# Fitting a minibinder to glutamate N-acetyltransferase

A binder at this site on glutamate N-acetyltransferase faces several kinds of chemistry at once. A strand offers backbone hydrogen bonds, nonpolar side chains offer surface to bury, and charged groups lie close to both. Every contact must repay the cost of displacing water.

The target sequence is: MIAADGEGASKLLECTVSGAKDVPTAKIVAKSVICSSLLKAAMFGADANWGRVLCAIGYSGADVDIEKIDVAFSSAKGTVSVCKQGSGIDFSEEKAKEILLEKEIGIEIQLNAGTAKAVAWGCDLTYDYVKINGDYRS

The starting minibinder, of 68 residues, is: QYTAEYDEDGDLIIEDADGNILIVHSPGAEFALDKNGEIVVFNKSDDPEYLKLVDRMKELVQEALKAA

Structure prediction before any mutation:
């Protein structure tokens, strides 16, 4: 009754995709990221999991060069770059956790292939997260 | 001018006048864009913490539409 009642998995995620070669690419990347259950779980756990971001991009089927992708996470507590050119970089785990403990999380993706952009926002119900997503799948 | 549609998952997809894409993914609340360009929200949950985040998301989407 305690954590599930409104604190739990409820976060607002903002995925900003920049530098896409075209608008359809920006769209399908942003959509895949905001809908990724594994990435959402990482965000709810304050886990700076850039690998799950790249996995969501790969799953989208978008025609992108993974080796050009930069990833950062952001919130009211700051920004931490976690991936450059498709590879993880050194970052403060303490700062990353401080950033990701906030209720509003930004996921910033630079594709480095053009100038097209897309933004996706996501806010899922708490508890029973997987069940709720399954019930609304079509 | 804006165009808006729902995709196969029921997410609201808005294309702004510059061709930029705004995507709203909220299984617990239905987002719509009315004829006046205002975001309207129909909540499916009464969880107070969720409702606060949905209200905040409505503000962010509305601000993004005005910036376009």
């Amino acid at each position: 009754m305690i954590a599930a009642d409104g604190e739990g998995a409820s976060k607002l995620l903002e995925c900003t995709v920049s530098g896409a070669k075209d608008v359809p690419t920006a769209k399908i990347v942003a959509k895949s990221v905001i809908c990724s259950s594994l990435l959402k779980a990482a965000m709810f756990g304050a886990d700076a999991n850039w690998g799950r971001v790249l996995c969501a991009i790969g799953y989208s089927g978008a025609d992108v060069d993974i080796e050009k992708i930069d990833v950062a996470f952001s919130s009211a507590k700051g920004t931490v770059s976690v991936c450059k050119q498709g590879s993880g970089i050194d970052f403060s785990e303490e700062k990353a956790k401080e950033i990701l403990l906030e209720k509003e999380i930004g996921i910033e993706i630079q594709l480095n292939a053009g100038t097209a952009k897309a933004v996706a926002w996501g806010c899922d119900l708490t508890y029973d997260y997987v069940k709720i997503n399954g019930d609304y799948r079509s | 001018q804006y165009t808006a549609e729902y995709d196969e998952d029921g997410d609201l997809i808005i294309e702004d006048a510059d061709g930029n894409i705004l995507i709203v993914h909220s299984p617990g609340a239905e987002f719509a864009l009315d004829k006046n360009g205002e975001i309207v929200v129909f909540n499916k949950s009464d969880d107070p913490e969720y409702l606060k985040l949905v209200d905040r998301m409505k503000e962010l989407v509305q601000e993004a539409l005005k910036a376009a």

All structures and outcomes described here are computed predictions of the interface, not measurements. Each step applies a set of replacements to the current lead, meaning the best design so far.

## The paired strand and the helix beside it

Step 1 combines I21V, H25N and L60I. Binder Ile21 and His25 pair with the target's strand through their backbones. Ile21 also rests against target Val23, Lys27 and Ala118, while His25 meets target Ile34 and Cys35 and hydrogen-bonds to Lys40. On the binder's helix, Leu60 covers target Leu12 and Trp121.

Following these replacements, predicted binding is greatly reduced. The model finds no reliable placement for the variant, so contacts cannot explain the loss.

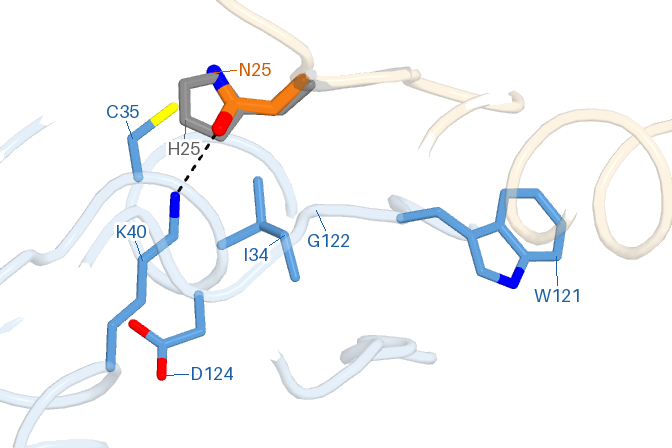
H25N is shown with the old side chain in gray, the new one in orange, and target residues including Ile34, Cys35 and Lys40 in blue. Here and below, any dashes link polar atoms that lie close in one sampled model; only those that persist from model to model count as bonds in the text.

Step 2 makes D47L and L60A. Binder Asp47 hydrogen-bonds to target Thr126, and binder Leu60 spans target Leu12 and Trp121.

With both present, the binder's hold is expected to loosen sharply. Leu47 finds no lasting partner, and Ala60 reaches only the tryptophan. Either the missing hydrogen bond or the reduced nonpolar cover could be responsible.

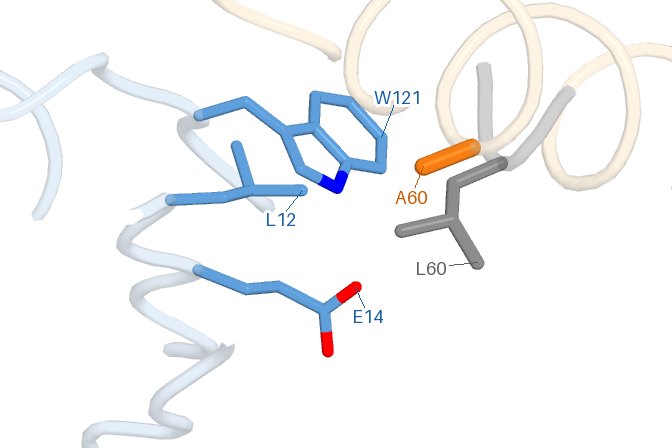
L60A is shown beside target Leu12, Glu14 and Trp121.

Step 3 introduces L22F and L60K. Both binder leucines touch target Trp121, and Leu60 also touches target Leu12.

With the current lead as the baseline, the pair raises predicted affinity and is carried forward. Binder Phe22 stays against the tryptophan. Lys60 keeps the leucine's partners and adds salt bridges to target Glu14 and Glu104. Lysine plausibly suits this boundary because its hydrocarbon stem can pack while its charged tip reaches the acids, although Phe22 may share the credit.

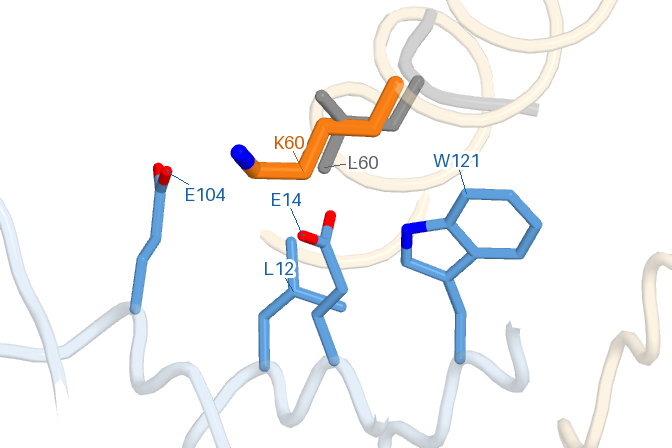
L60K is shown among target Leu12, Glu14, Glu104 and Trp121.

Step 4 tries V54A, K60R and K66R. Binder Val54 grazes target Cys123, Lys60 makes the contacts just described, and Lys66 has no regular partner.

This variant matches the current lead in modelled binding and is not adopted. Binder Arg60 retains target Leu12 and the salt bridges but leaves target Trp121, suggesting that either positive side chain can serve.

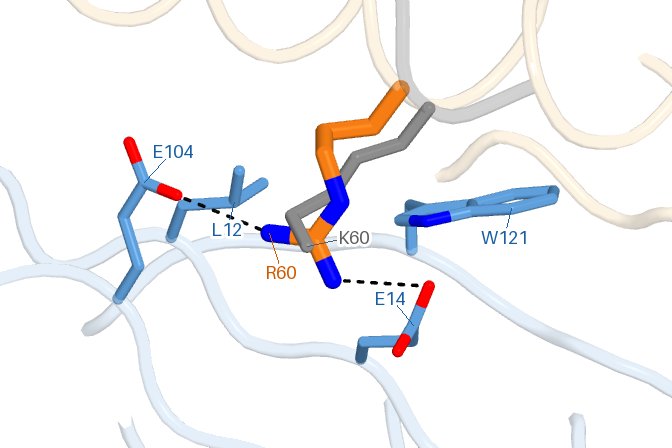
K60R is shown near target Leu12, Glu14, Glu104 and Trp121.

## Along the target strand to Cys123

Step 5 makes Y50Q, R56K and A64I. Binder Tyr50 lies across target Cys123, Asp124 and Leu125, with a hydrogen bond to the cysteine's backbone. Binder Arg56 pairs with target Glu104, and Ala64 touches target Trp121.

After these changes, predicted binding falls steeply. Lys56 and Ile64 keep those partners, but Gln50 only brushes target Ser10 and Asp124. Loss of the ring's packing is a likely cause, though it is not tested alone.

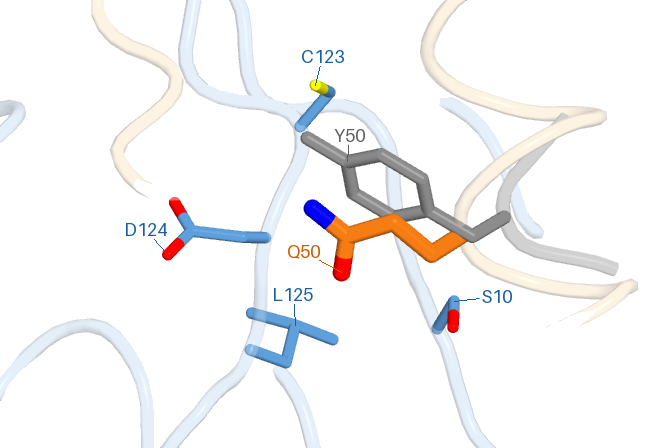
Y50Q is shown with target Ser10, Cys123, Asp124 and Leu125.

Step 6 removes two hydroxyl groups through Y2F and Y50F. Binder Tyr2 makes no consistent contact, whereas Tyr50 has both ring packing and its bond to target Cys123.

Provided both replacements are present, the hold is predicted to tighten, and this variant becomes the current lead. Phe2 remains unengaged, while Phe50 gives up the hydrogen bond and keeps the packing. The hydroxyl may not have repaid the cost of shedding water, although an indirect effect of Phe2 is possible.

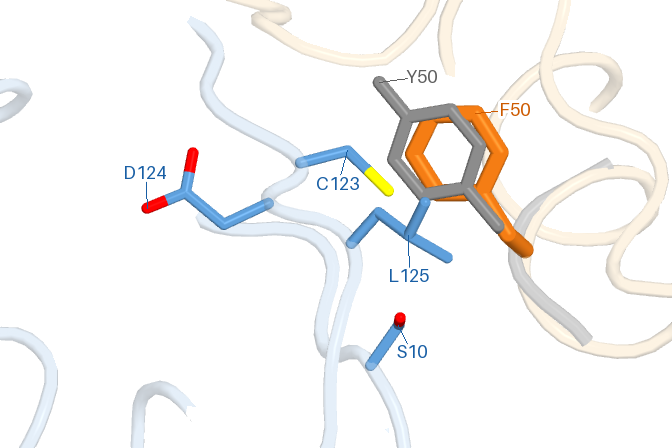
Y50F is shown with target Ser10, Cys123, Asp124 and Leu125.

Step 7 pairs F22L with I23K. Binder Phe22 touches target Trp121. Binder Ile23 nestles among target Lys27, Ala30, Lys31 and Ala120, with its backbone bonded to target Val119 and Trp121.

Relative to the current lead, the pair greatly lowers predicted affinity. No trustworthy bound arrangement emerges. One possible reason is that Lys23 brings a positive charge into a packed site already flanked by lysines.

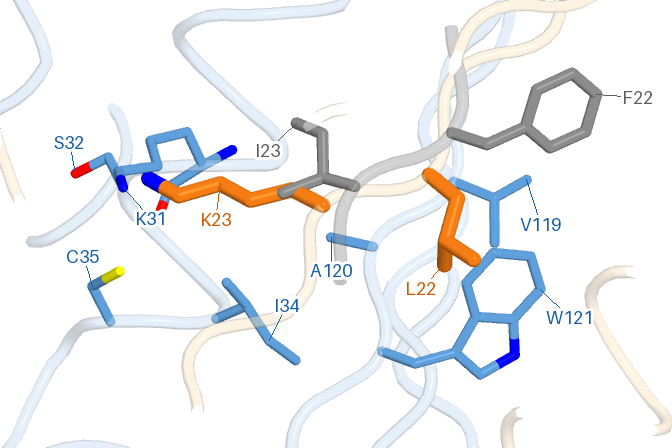
I23K and F22L are overlaid on the earlier design's pose, near target Lys31, Ile34, Ala120 and Trp121.

Step 8 brings S26L, K44Y and K66R. Binder Ser26 hydrogen-bonds to the backbone of target Cys123, and neither lysine has a stable partner.

The resulting binder outperforms the current lead in predicted binding, and all three replacements are kept. Leu26 now lies against Cys123, while Tyr44 and Arg66 stay unengaged. Elsewhere, binder Phe50 gains target Tyr127 and binder Leu53 gains target Leu12, though some contacts disappear, including the backbone bond from binder His25 to Cys123. Added nonpolar burial may outweigh those losses.

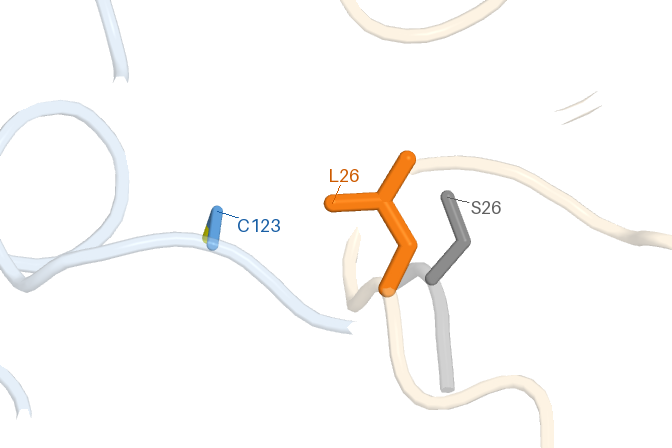
S26L is shown next to target Cys123.

## Around target Leu12 and Trp121

Step 9 makes D11Q and M57Y. Binder Asp11 forms a salt bridge with target Lys31, and binder Met57 fits against target Leu12, Trp121 and Gly122.

Following these replacements, computed binding is much weaker. Gln11 loses the salt bridge, although binder Glu8 picks one up with the same lysine. Tyr57 keeps the packing and adds hydrogen bonds to the backbone of target Gly122 and Cys123. The contacts alone do not account for so large a drop.

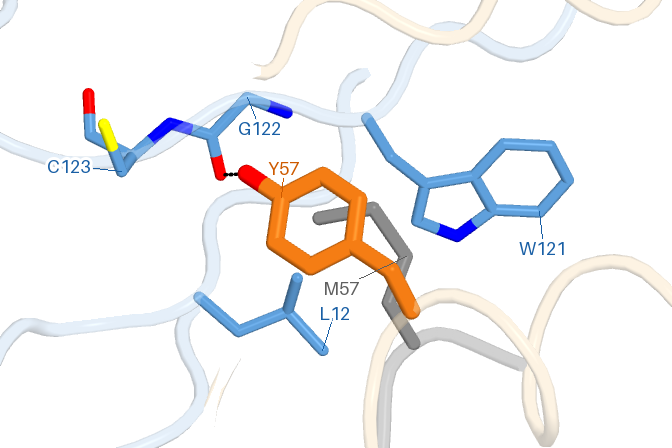
M57Y is shown against target Leu12, Trp121, Gly122 and Cys123.

Step 10 combines L53V with M57Y. Binder Leu53 and Met57 both touch target Leu12, and the methionine extends to target Trp121 and Gly122.

With this pair in place, the hold is expected to loosen greatly. Val53 meets target Tyr127 instead, and Tyr57 again bonds to the target backbone. Two large losses now share M57Y, which suggests, without isolating it, that a rigid ring fits here less comfortably than flexible methionine.

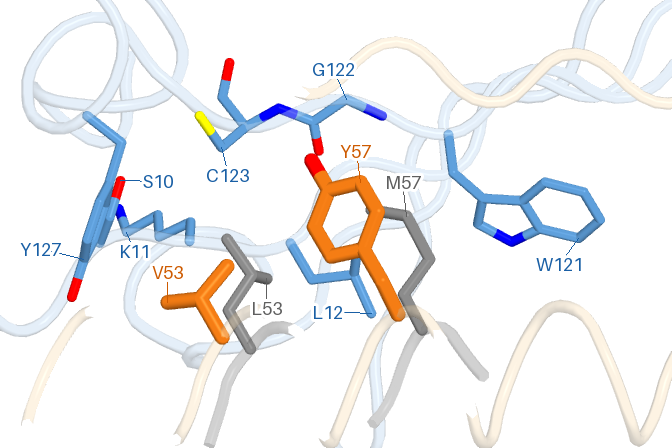
M57Y and L53V are shown with target residues including Leu12, Trp121, Cys123 and Tyr127.

Step 11 introduces G19I, I21L and K60D. Binder Gly19 skims target Val23 and Lys117, and Ile21 meets target Val23, Lys27 and Ala118. Binder Lys60 lies over target Leu12 and Trp121 and pairs with Glu104.

Against the current lead, this set sharply lowers predicted affinity. Leu21 preserves its contacts and Ile19 remains marginal, but Asp60 sits near target Glu14 and Glu104. The binder shifts, and its His25 loses the bond to target Lys40. Repulsion between the acids is a reasonable explanation.

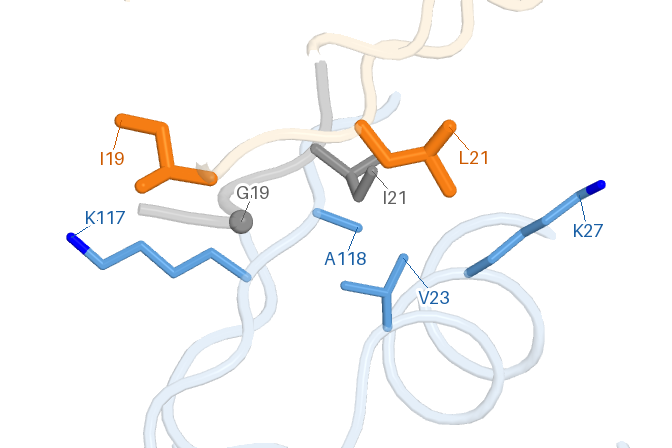
I21L and G19I are shown near target Val23, Lys27, Lys117 and Ala118.

Step 12 tries V24I, L53I and K60R. Binder Val24 lightly touches target Trp121, Leu53 meets target Leu12, and Lys60 contacts both of these and target Glu104.

This variant equals the current lead in modelled binding, so the lead stands. In a shifted pose, Ile24 stays peripheral, Ile53 moves to target Ser10, Lys11 and Cys123, and Arg60 keeps the salt bridge. Conserving each side chain's character apparently allows some rearrangement.

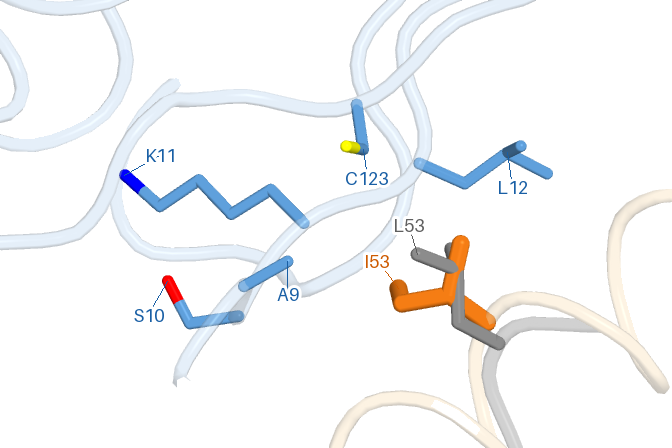
L53I is shown beside target Ser10, Lys11, Leu12 and Cys123.

## The aromatic contacts at target Trp121 and Tyr127

Step 13 makes F22I and F50Y. Binder Phe22 rests on target Trp121, and binder Phe50 on target Tyr127.

After these replacements, predicted binding drops substantially. Ile22 turns to target Val119 and Tyr50 to target Val130. Both ring pairings are lost, which may explain the result, but their separate contributions are unknown.

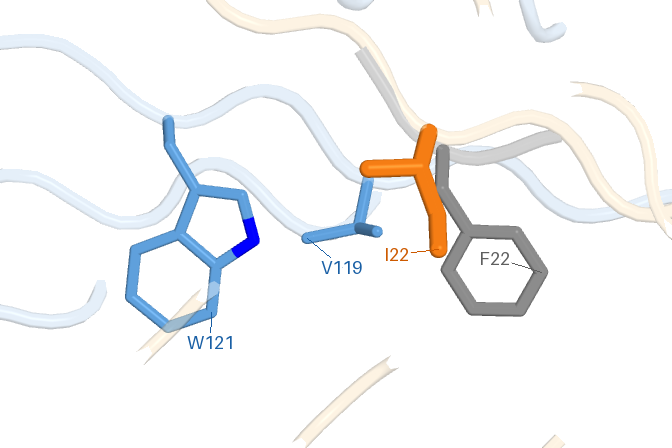
F22I is shown with target Val119 and Trp121.

Step 14 pairs S45Y with L53V. Binder Ser45 sits in a loop without a consistent partner, and Leu53 touches target Leu12.

With both present, the hold is predicted to stay about the same, and neither is retained. Tyr45 reaches target Val130, Lys131, Asp135 and Tyr136, while Val53 meets target Ser10 and Cys123. Binder Phe50 trades target Tyr127 for Val130. Gains and losses may cancel, so a wider footprint need not mean a better design.

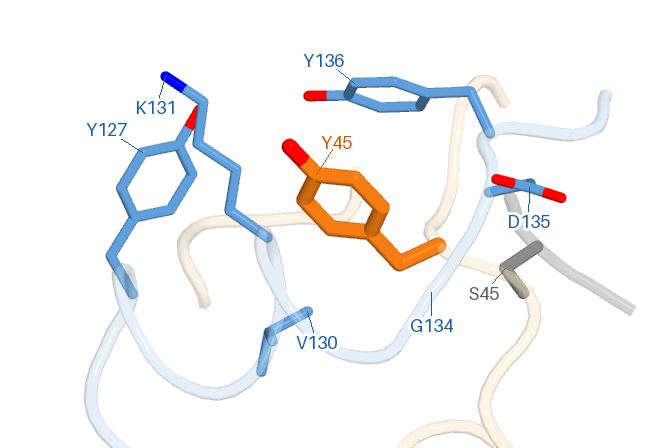
S45Y is shown near target Val130, Lys131, Asp135 and Tyr136.

## The acidic patch, the periphery and the strand's center

Step 15 combines I39V and K60R. Binder Ile39 has no lasting target contact, while Lys60 engages target Leu12, Trp121 and Glu104.

Compared with the current lead, the pair keeps predicted affinity near baseline and is set aside. Val39 is also unengaged, and Arg60 again leaves the tryptophan while keeping the other partners. The conserved charge probably accounts for the tolerance.

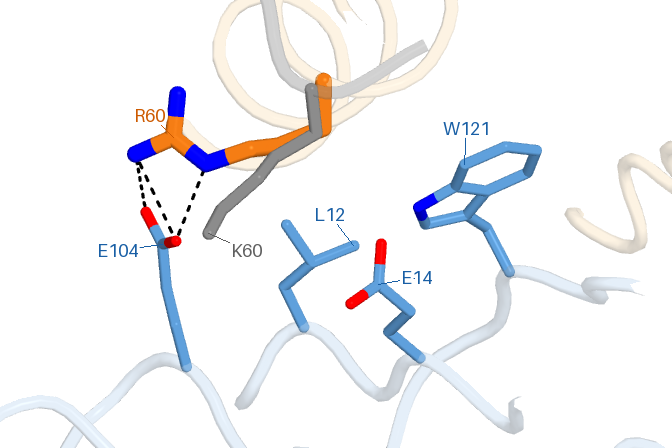
K60R is shown among target Leu12, Glu14, Glu104 and Trp121.

Step 16 makes F2Y and K60E. Binder Phe2 has no regular partner, whereas Lys60 combines nonpolar packing with a salt bridge to target Glu104.

This binder falls far short of the current lead in predicted binding. Tyr2 stays unengaged. Glu60 still touches target Trp121 but brings negative charge close to target Glu14 and Glu104. The parallel with Asp60 strengthens the case for repulsion, although binder Phe50 also loses target Tyr127.

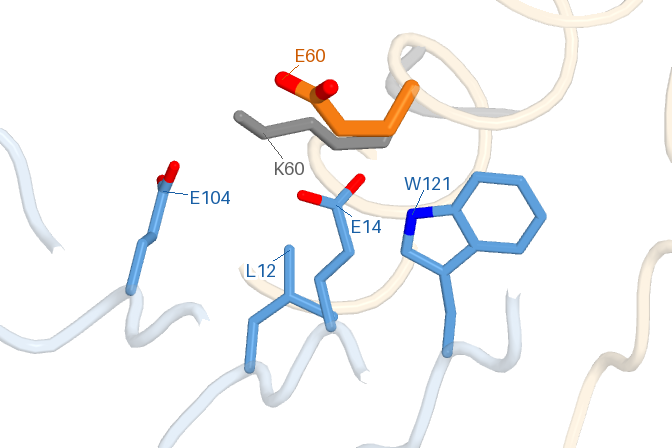
K60E is shown beside target Leu12, Glu14, Glu104 and Trp121.

Step 17 introduces A4S, D18K and I39V. None of these binder positions, two in strands and one in a loop, consistently touches the target.

Following the replacements, computed binding is essentially unaltered, and the current lead remains. The new side chains also lack partners, which probably explains why even a charge reversal has little effect.

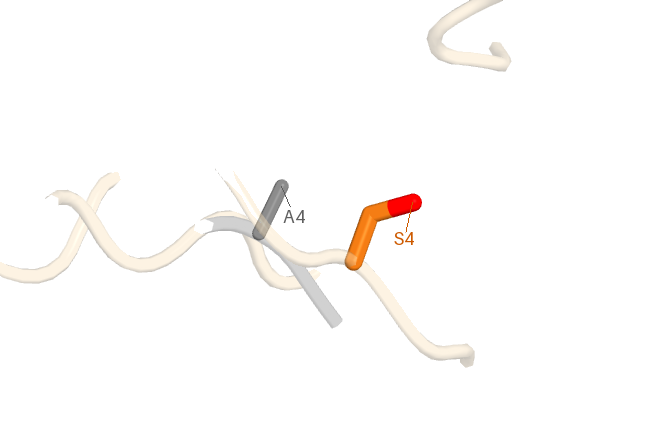
A4S is shown with no target residue near enough to draw.

Step 18 pairs F22L with I23F. Binder Phe22 contacts target Trp121, while Ile23 fits against target Lys31 and Ala120 within the paired strand.

Provided both are present, the hold is expected to loosen greatly. Phe23 keeps the backbone bonds and adds target Ile34, and Leu22 touches target Val119 and Trp121. However, binder His25 loses its bond to target Lys40, and binder Phe50 leaves target Tyr127. The bulkier residue at 23 may disturb the binder's seating, and the missing ring at 22 may add to the cost.

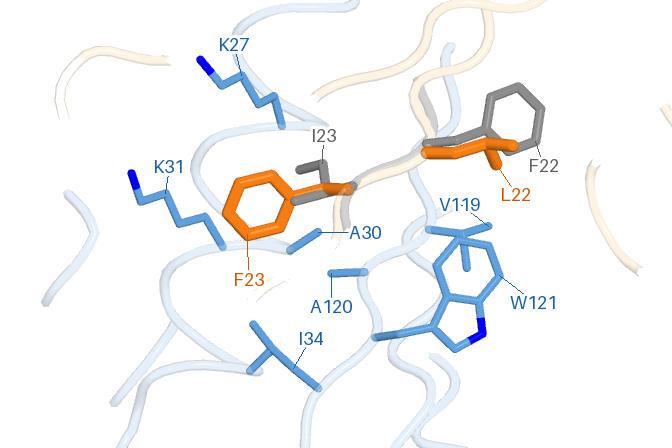
I23F and F22L are shown with target residues including Lys31, Ile34, Val119 and Trp121.

## The whole interface

The best design is the one from step 8, whose predicted binding is far better than that of the start. It carries Y2F, L22F, S26L, K44Y, Y50F, L60K and K66R.

Its sequence is: QFTAEYDEDGDLIIEDADGNIFIVHLPGAEFALDKNGEIVVFNYSDDPEFLKLVDRMKEKVQEALRAA

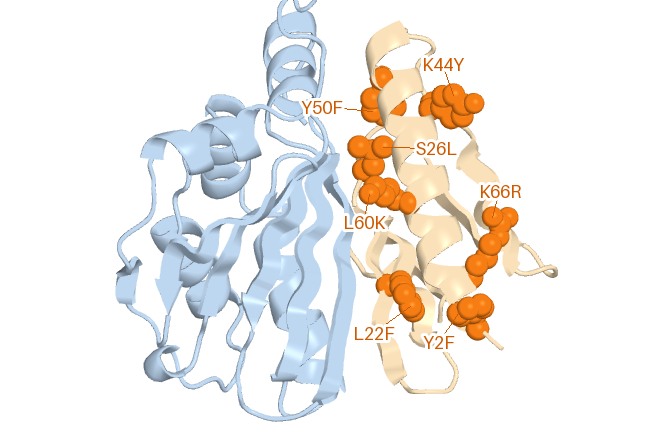
The final complex is shown with the target in pale blue, the binder in pale orange, and side chains that differ from the start as orange spheres.

The predictions favor a binder strand that pairs with target Val119 and Trp121, carrying an aliphatic residue at 21, isoleucine at 23 and a histidine at 25 that reaches target Lys40. Nearby, binder Asp7, Asp9 and Asp11 complement target Lys31. The preferred nonpolar cover comes from phenylalanine at 22 against target Trp121, leucine at 26 against target Cys123, phenylalanine at 50 against target Tyr127, an aliphatic residue at 53 and flexible methionine at 57. Binder position 60 is best served by lysine or arginine, which can cover target Leu12 while joining binder Arg56 at target Glu104.

Because the replacements come in groups, these preferences remain inferences. On that basis, the predictions argue against an acid or a very small side chain at binder position 60, lysine or a bulky ring at 23, tyrosine at 57 and glutamine at 50. They favor a close nonpolar fit along the paired strand and helix, with complementary charges at its edges.